Biochemist: The target is ribosome maturation factor RimM from Oscillibacter: MKCEFVPVGRIVGVHGIRGELRVLPLEGGADFLSGFKTFYLDGQAAVPAACRVHKGMALLKLEGVEDRTAAEALRGKELLVRRGDARLPAGEYFDAELLGLDVYDGETGDCVGELVRVDRYPASKVYTVRGVKEFLVPAVKDAFILGVDLENNRMDIRMWEGLAE

The starting minibinder is: GKLRKLLRQAMKKFNKVKRKLRKLDKRRDKMSPEEKKKFKKIAKELKDILEALLEIIEEMKDGDKDKEKELEKELKTYLKQLDELEDAVNN

Predicted structure:
């Protein structure tokens, strides 16, 4: 596994005067953040005391962050978790896990390139695959994405005619 | 069906135009201000088309036959717009 730690949220603001952090979730919804016993900030453990959902964000209270000044110092930082502590629905992956995968045509077995970028859109994510030519693939299960095998660094896709032309 | 064929054609044209735009972007330092403005407009329109195509893909998952003709109309519109964007990138 390339990823021992994965980012799950970004601190975008401060809520109130008691050190609550306003956290934008990077994967799943804000309630996903409630399930972790330990976060990591700048490589150091940060223990949640409370986490609640508010209007699509998480309001996160960390032990030792007790006032607005302390909380403001954390603005802009990413919250990471150990990959082994995170459970995503079947067929979902952190972006960091997908970057660098070898991408194969699921029908022919041919390698068509490497996954080099993940972009998020309201309806779905989009993968950029770089092979002989660079092309975009909607991250839509069955229509385009046939499977991911992280152990073998492999993604299988449905190569629609002309996709890489 | 017709809907899937049109979507396949749209994805093909989208990727073709995107690659041409990326190739042009590599020469951004040599663009005039007018060329940069044109590039920016094409890039935004291409992104808007991608967002619309992704929404169509999601709506196709529902399998609602009453919507198929509406989605085909939309795809034909986007195919025409992609042709226009390709011409703009080539010139």
């Amino acid at each position: 596994m390339k990823c021992e730690f994965v980012p799950v949220g970004r601190i975008v603001g401060v809520h109130g005067i008691r050190g609550e952090l306003r956290v934008l979730p990077l994967e799943g919804g804000a309630d996903f953040l409630s399930g972790f016993k330990t976060f990591y900030l700048d490589g150091q453990a940060a223990v949640p005391a409370a986490c609640r959902v508010h209007k699509g964000m998480a309001l996160l209270k960390l032990e030792g962050v007790e006032d607005r000044t302390a909380a403001e110092a954390l603005r802009g930082k990413e919250l990471l978790v150990r990959r082994g502590d995170a459970r995503l629905p079947a067929g979902e992956y952190f972006d960091a896990e997908l970057l660098g995968l070898d991408v194969y045509d699921g029908e022919t077995g041919d390698c068509v390139g490497e996954l080099v970028r993940v972009d998020r859109y309201p309806a779905s994510k989009v993968y950029t695959v770089r092979g002989v030519k660079e092309f975009l693939v909607p991250a839509v299960k069955d229509a385009f994405i046939l499977g991911v095998d992280l152990e073998n660094n492999r993604m299988d896709i449905r190569m629609w005619e002309g996709l890489a032309e | 069906g017709k809907l899937r064929k049109l979507l396949r054609q749209a994805m093909k044209k989208f990727n073709k135009v995107k690659r041409k735009l990326r190739k042009l972007d590599k020469r951004r330092d040599k663009m005039s201000p007018e060329e940069k403005k044109k590039f920016k407009k094409i890039a935004k329109e291409l992104k808007d088309i991608l967002e619309a195509l992704l929404e169509i893909i999601e709506e196709m998952k529902d399998g609602d036959k009453d919507k198929e003709k509406e989605l085909e109309k939309e795809l034909k519109t986007y195919l025409k717009q992609l042709d226009e964007l390709e011409d703009a990138v080539n010139n």

Structural biologist: Every structure here is modelled, and every verdict on binding is a prediction from that model, not a measurement.

Biochemist: The first step makes Asn15→Met and Arg19→Lys in the binder's first helix. What happens?

Structural biologist: Predicted binding is far weaker, with no reliable placement of the binder. Asn15 originally hydrogen-bonds to the backbone of target Leu136, and Arg19 to the backbones of target Glu134 and Glu165. Methionine lacks asparagine's amide, and lysine offers fewer hydrogen-bonding options than arginine, so either could be responsible.

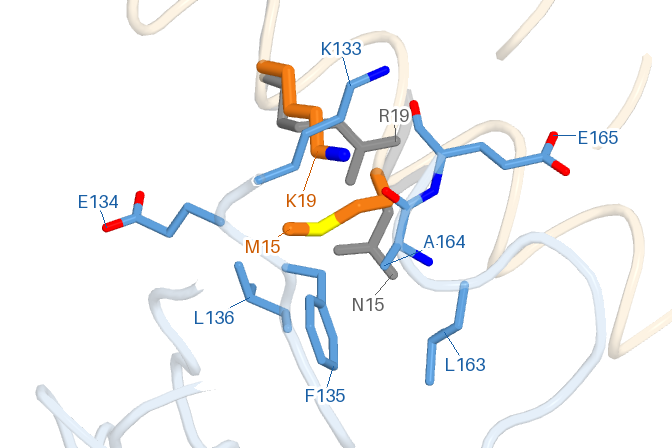
Asn15→Met and Arg19→Lys, laid onto the parent's pose near target Glu134, Leu136 and Glu165, with old side chains gray, new ones orange and target residues blue. Only one of the repeated predictions is pictured each time, with dashes for its possible hydrogen bonds; the discussion ignores those that don't recur across predictions.

Biochemist: Back on the parent sequence, what about Met11→Asp in the first helix, with Lys47→Arg and Leu54→Val in the second?

Structural biologist: They are expected to hurt badly, leaving the complex uncertain. In the parent, Met11 touches target Pro138 and Leu163, Lys47 lies against target Tyr121, and Leu54 spans target Tyr121, Val126 and Pro138. Aspartate would put a charge into a hydrophobic contact, and valine may be too short.

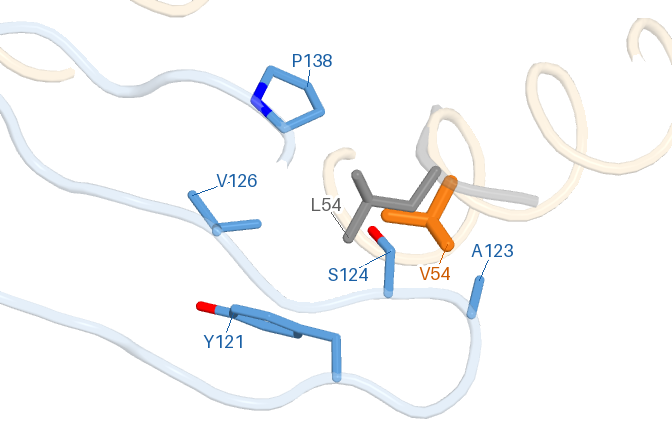
Leu54→Val, laid onto the parent's pose near target Tyr121, Val126 and Pro138.

Biochemist: Next come Asn15→Pro and Arg19→Lys, plus Ser32→Gly in a binder loop.

Structural biologist: Predicted binding is much weaker, and no dependable pose emerges. Ser32 has no lasting target contact to lose. Proline is the likelier culprit, since it removes the amide that bonds to target Leu136 and tends to kink a helix.

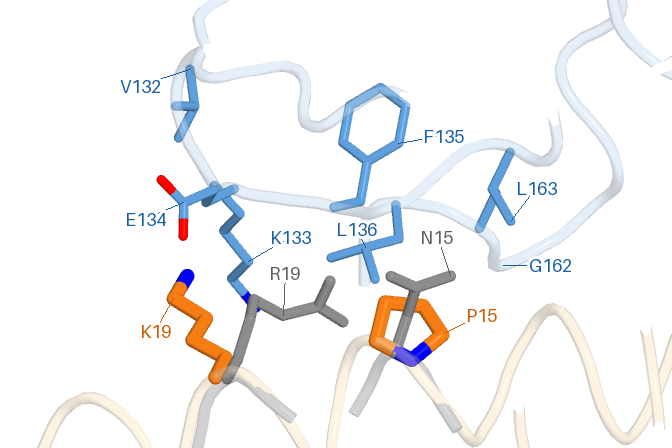
Asn15→Pro and Arg19→Lys, laid onto the parent's pose beside target Glu134, Phe135 and Leu136.

Biochemist: And Asn15→Leu, with Glu58→Val in the second helix and Lys61→Leu in the loop beyond it?

Structural biologist: That is expected to hurt, and the binder's placement is again doubtful. Glu58 and Lys61 only graze target Ala123 and Val140, respectively. Losing Asn15's hydrogen bond seems the better explanation, especially as Arg19 is intact this time.

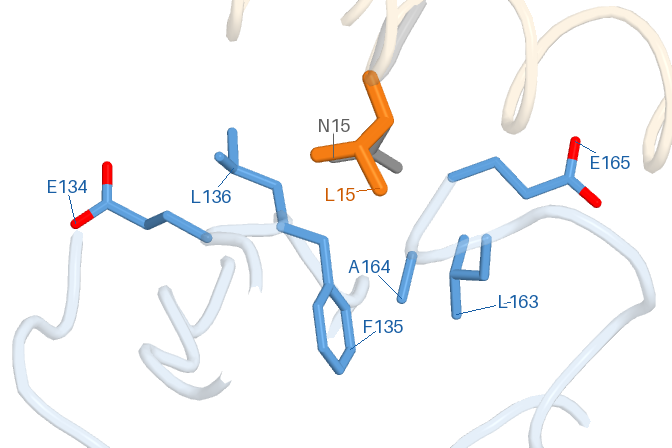
Asn15→Leu, laid onto the parent's pose near target Phe135 and Leu136.

Biochemist: How do Leu7→Ile and Leu54→Trp fare, one in each helix?

Structural biologist: Predicted binding is far weaker, without a trustworthy pose. Leu7 rests on target Trp160, and isoleucine's different branching could disturb that fit. Tryptophan may also be too bulky for the space Leu54 fills among target Tyr121, Val126 and Pro138.

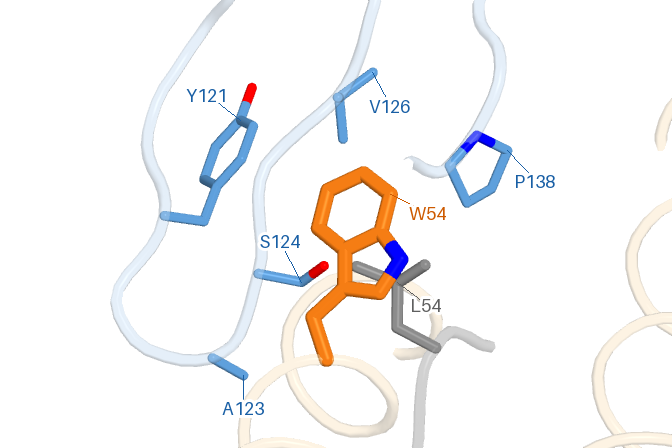
Leu54→Trp with target Tyr121, Val126 and Pro138.

Biochemist: What about Arg4→Glu, near the binder's N-terminus, and Glu58→Asp?

Structural biologist: Predicted binding is about the same. Arg4 merely brushes target Trp160, as Glu58 does target Ala123, and neither replacement makes a steady contact. Binder Asn15 also stops packing against target Leu136. The two mutated positions seem peripheral here, and the parent sequence stays.

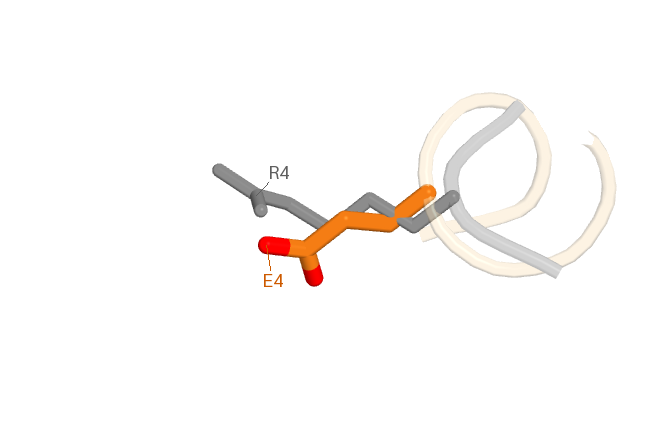
Arg4→Glu, with no target residue near enough to be drawn.

Biochemist: Then Met11→Ile and Arg22→Asp in the first helix, with Leu54→Tyr?

Structural biologist: These are expected to hurt severely, and the model finds no convincing arrangement. Arg22 forms a salt bridge with target Glu134, which aspartate would repel. Isoleucine may not reproduce Met11's fit against target Pro138, while tyrosine could crowd Leu54's site. The three effects cannot be separated.

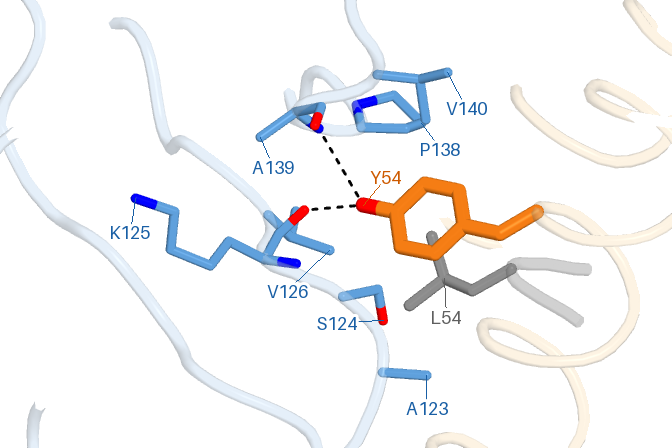
Leu54→Tyr near target Ser124, Val126 and Pro138.

Biochemist: The next step pairs Arg22→Pro with Asp25→Glu, both in the first helix.

Structural biologist: Predicted binding is stronger, making this the parent sequence. Pro22 gives up the salt bridge to target Glu134, but also removes a positive charge near target Arg130. Position 25 has no stable target contact before or after. Relief of repulsion is possible, but the contacts don't really explain the gain.

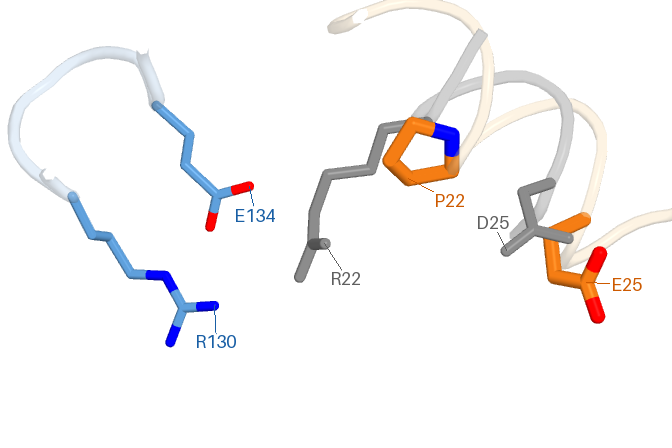
Arg22→Pro and Asp25→Glu with target Arg130 and Glu134.

Biochemist: What follows from Pro22→Arg, with Leu50→Met and Glu51→Asn in the second helix?

Structural biologist: They are expected to help, and all three are carried forward. Arg22 regains its salt bridge with target Glu134. Where Leu50 touches only target Tyr121, the longer, flexible methionine also reaches Val126 and Leu136. Asn51 trades glutamate's contact with target Tyr121 for packing against Pro122 and a hydrogen bond to the Ala123 backbone. Any of these could contribute.

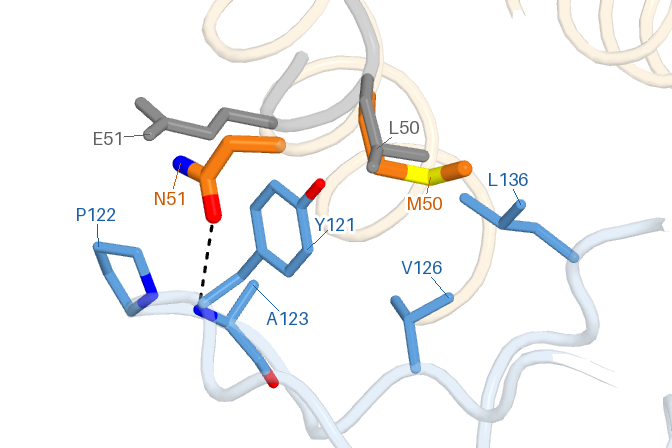
Leu50→Met and Glu51→Asn with target Tyr121, Pro122, Ala123, Val126 and Leu136.

Biochemist: Staying in that helix, what do Asn51→Leu, Leu54→Met and Glu55→Arg do?

Structural biologist: Predicted binding is much weaker, and the pose becomes unreliable. Leucine's side chain cannot make Asn51's hydrogen bond to target Ala123. Leu54 by now nestles among target Tyr121, Ala123, Ser124, Val126 and Pro138, where even methionine may fit poorly. Glu55 only skims target Ala123, so it seems less likely to matter.

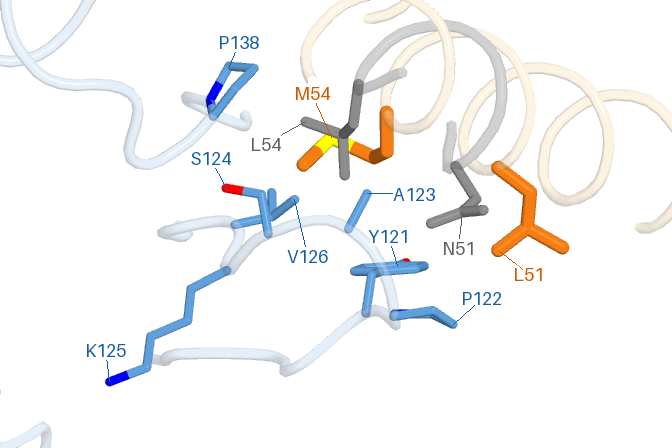
Asn51→Leu and Leu54→Met near target Tyr121, Pro122, Ala123, Val126 and Pro138.

Biochemist: And Leu7→Lys, Arg19→Lys and Arg22→Leu, all in the first helix?

Structural biologist: The combination is expected to hurt greatly, with no credible pose. Lysine brings a charge to Leu7's hydrophobic contact with target Trp160. Leucine cannot keep Arg22's salt bridge, and Arg19's backbone hydrogen bonds are at risk. Since proline is tolerated at 22, the lost bridge alone is an unlikely explanation.

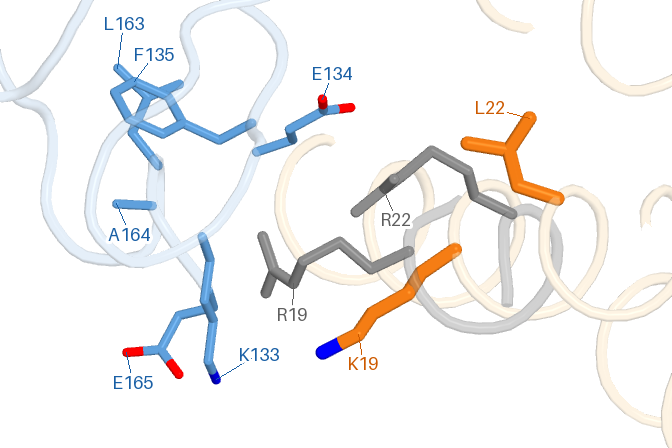
Arg19→Lys and Arg22→Leu near target Lys133, Glu134 and Glu165.

Biochemist: Now Arg8→Ile in the first helix and Glu58→Leu in the second?

Structural biologist: Predicted binding is stronger, and both join the parent sequence. Arg8 touches only target Trp160, whereas isoleucine also meets Gly162 and Leu163. Glu58 has no steady partner, but leucine covers target Ala123 and Val140. Both replace a charge with a hydrophobic side chain facing nonpolar surface, which probably explains the gain. Elsewhere, binder Arg19 gains a salt bridge to target Glu134, while binder Met11 loses touch with target Trp160 and Leu163.

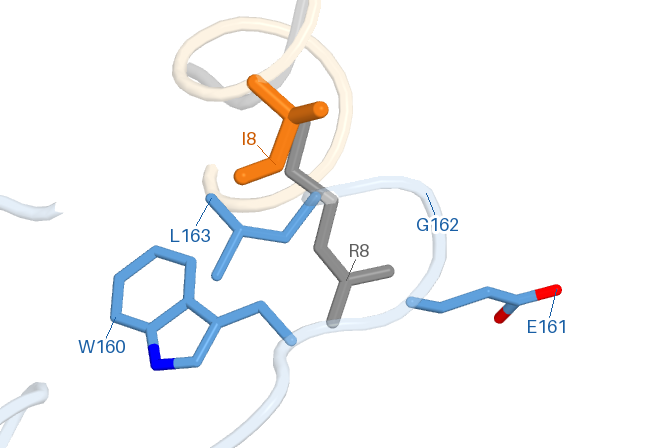
Arg8→Ile beside target Trp160, Gly162 and Leu163, with the old binder laid onto the new pose.

Biochemist: What about Arg19→Lys together with Lys47→Ala?

Structural biologist: Predicted binding is essentially unchanged, so neither is kept. Lys19 preserves the salt bridge to target Glu134, and alanine still touches target Tyr121. This suggests that lysine's companion mutations drive the earlier losses, although the parent sequence differs now.

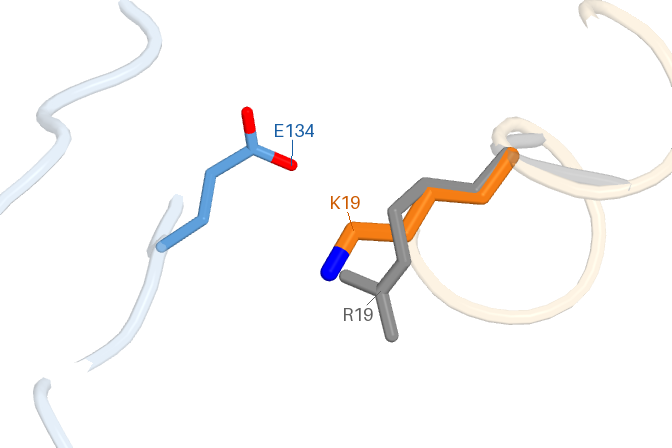
Arg19→Lys with target Glu134.

Biochemist: And Lys47→Val with Glu55→Val?

Structural biologist: They are expected to make little difference, and the parent sequence stands. Val47 lies against target Tyr121 as lysine does, so that contact apparently needs no charge. Val55, like glutamate, hardly reaches target Ala123. Added hydrophobicity seems to offer little without new contacts.

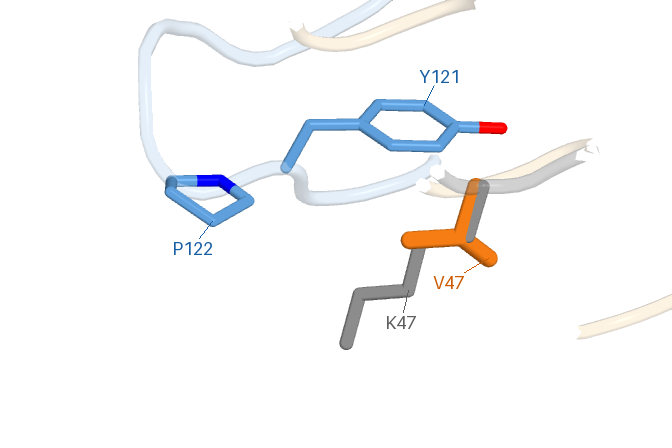
Lys47→Val with target Tyr121 and Pro122.

Biochemist: How about Arg4→Phe, with Ile57→Leu in the second helix?

Structural biologist: Predicted binding stays level, and neither is adopted. Arg4 now rests on target Trp160, and phenylalanine does likewise. Leu57 keeps isoleucine's contacts with target Pro138, Val140 and Phe144. Binder Leu7 shifts from target Trp160 to Phe144, among other small exchanges that appear to balance out.

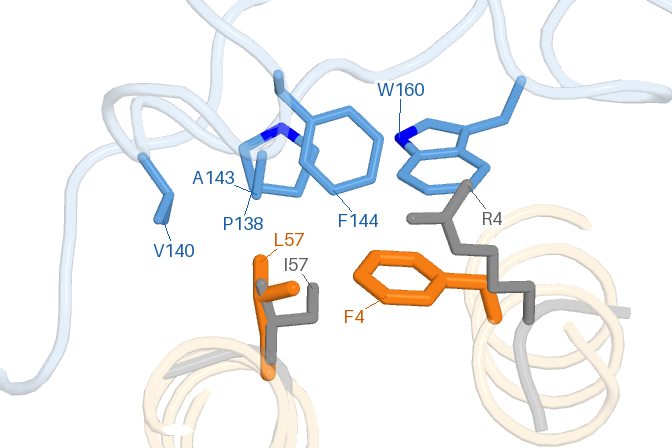
Arg4→Phe and Ile57→Leu with target Pro138, Val140, Phe144 and Trp160.

Biochemist: Then Ile8→Gly, Ile57→Leu and Leu58→Met?

Structural biologist: Predicted binding is weaker, so the parent sequence is retained. Glycine gives up isoleucine's packing against target Trp160, Gly162 and Leu163, only grazing Trp160 and Glu161, and may loosen the helix. Met58 keeps target Val140 but loses Ala123, and binder Arg19's salt bridge disappears. Leu57 holds the same contacts and is tolerated in the previous step, which points toward positions 8 and 58.

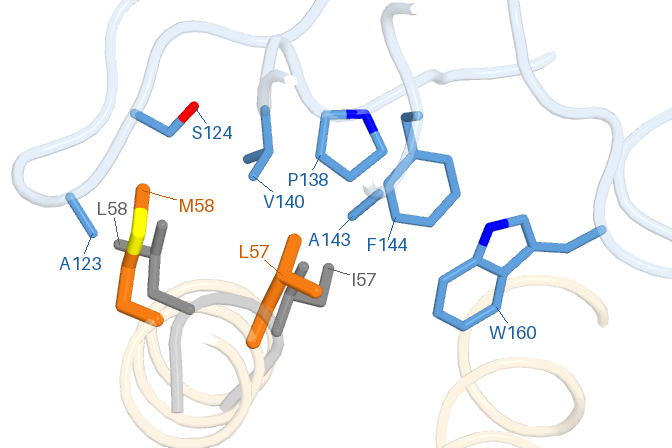
Ile57→Leu and Leu58→Met near target Ala123, Pro138, Val140 and Phe144.

Biochemist: Which design comes out best overall?

Structural biologist: The one carrying Arg8→Ile, Asp25→Glu, Leu50→Met, Glu51→Asn and Glu58→Leu. Its predicted binding is far stronger than the starting design's, with a confidently modelled interface. Its sequence is: GKLRKLLIQAMKKFNKVKRKLRKLEKRRDKMSPEEKKKFKKIAKELKDIMNALLEIILEMKDGDKDKEKELEKELKTYLKQLDELEDAVNN

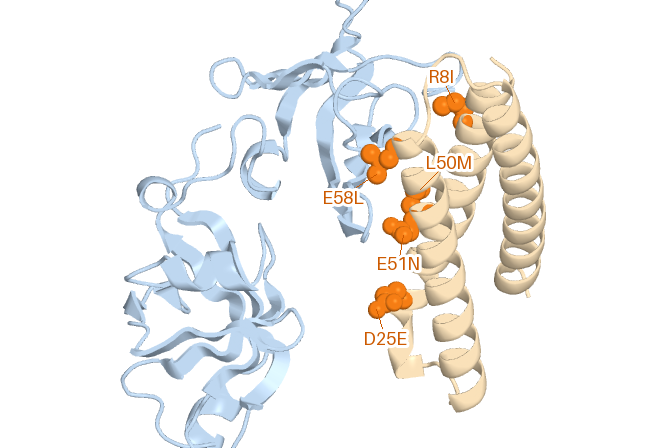
The whole final complex, with the target pale blue, the binder pale orange and side chains that differ from the start as orange spheres.

Biochemist: So what does this target want from a binder?

Structural biologist: The predictions favor two helices presenting well-fitted hydrophobic side chains. On the first, Leu7 and Ile8 cover target Trp160, Met11 meets target Pro138 and Phe144, and Phe14 lies against target Leu136. On the second, Met50 and Leu54 cover target Tyr121 and Val126, isoleucine or leucine at 57 meets target Pro138, Val140 and Phe144, and Leu58 reaches target Ala123 and Val140.

Among polar residues, they favor Asn51 for the target's Ala123 backbone and a positive charge at 19 for its Glu134. Arg22 also pairs with Glu134 but seems less essential. Asn15 is best kept, although in the final model it packs against target Leu136 without its original hydrogen bond. Binder positions 4, 47 and 55 appear more forgiving.

The predictions argue against charges at 7 or 11, glycine at 8, an acid at 22, and replacing Asn15, Asn51 or Leu54. Every replacement of Leu54, whether smaller, larger or similar in size, accompanies a large predicted loss. Because mutations always come in groups here, each of these single-position preferences remains an inference.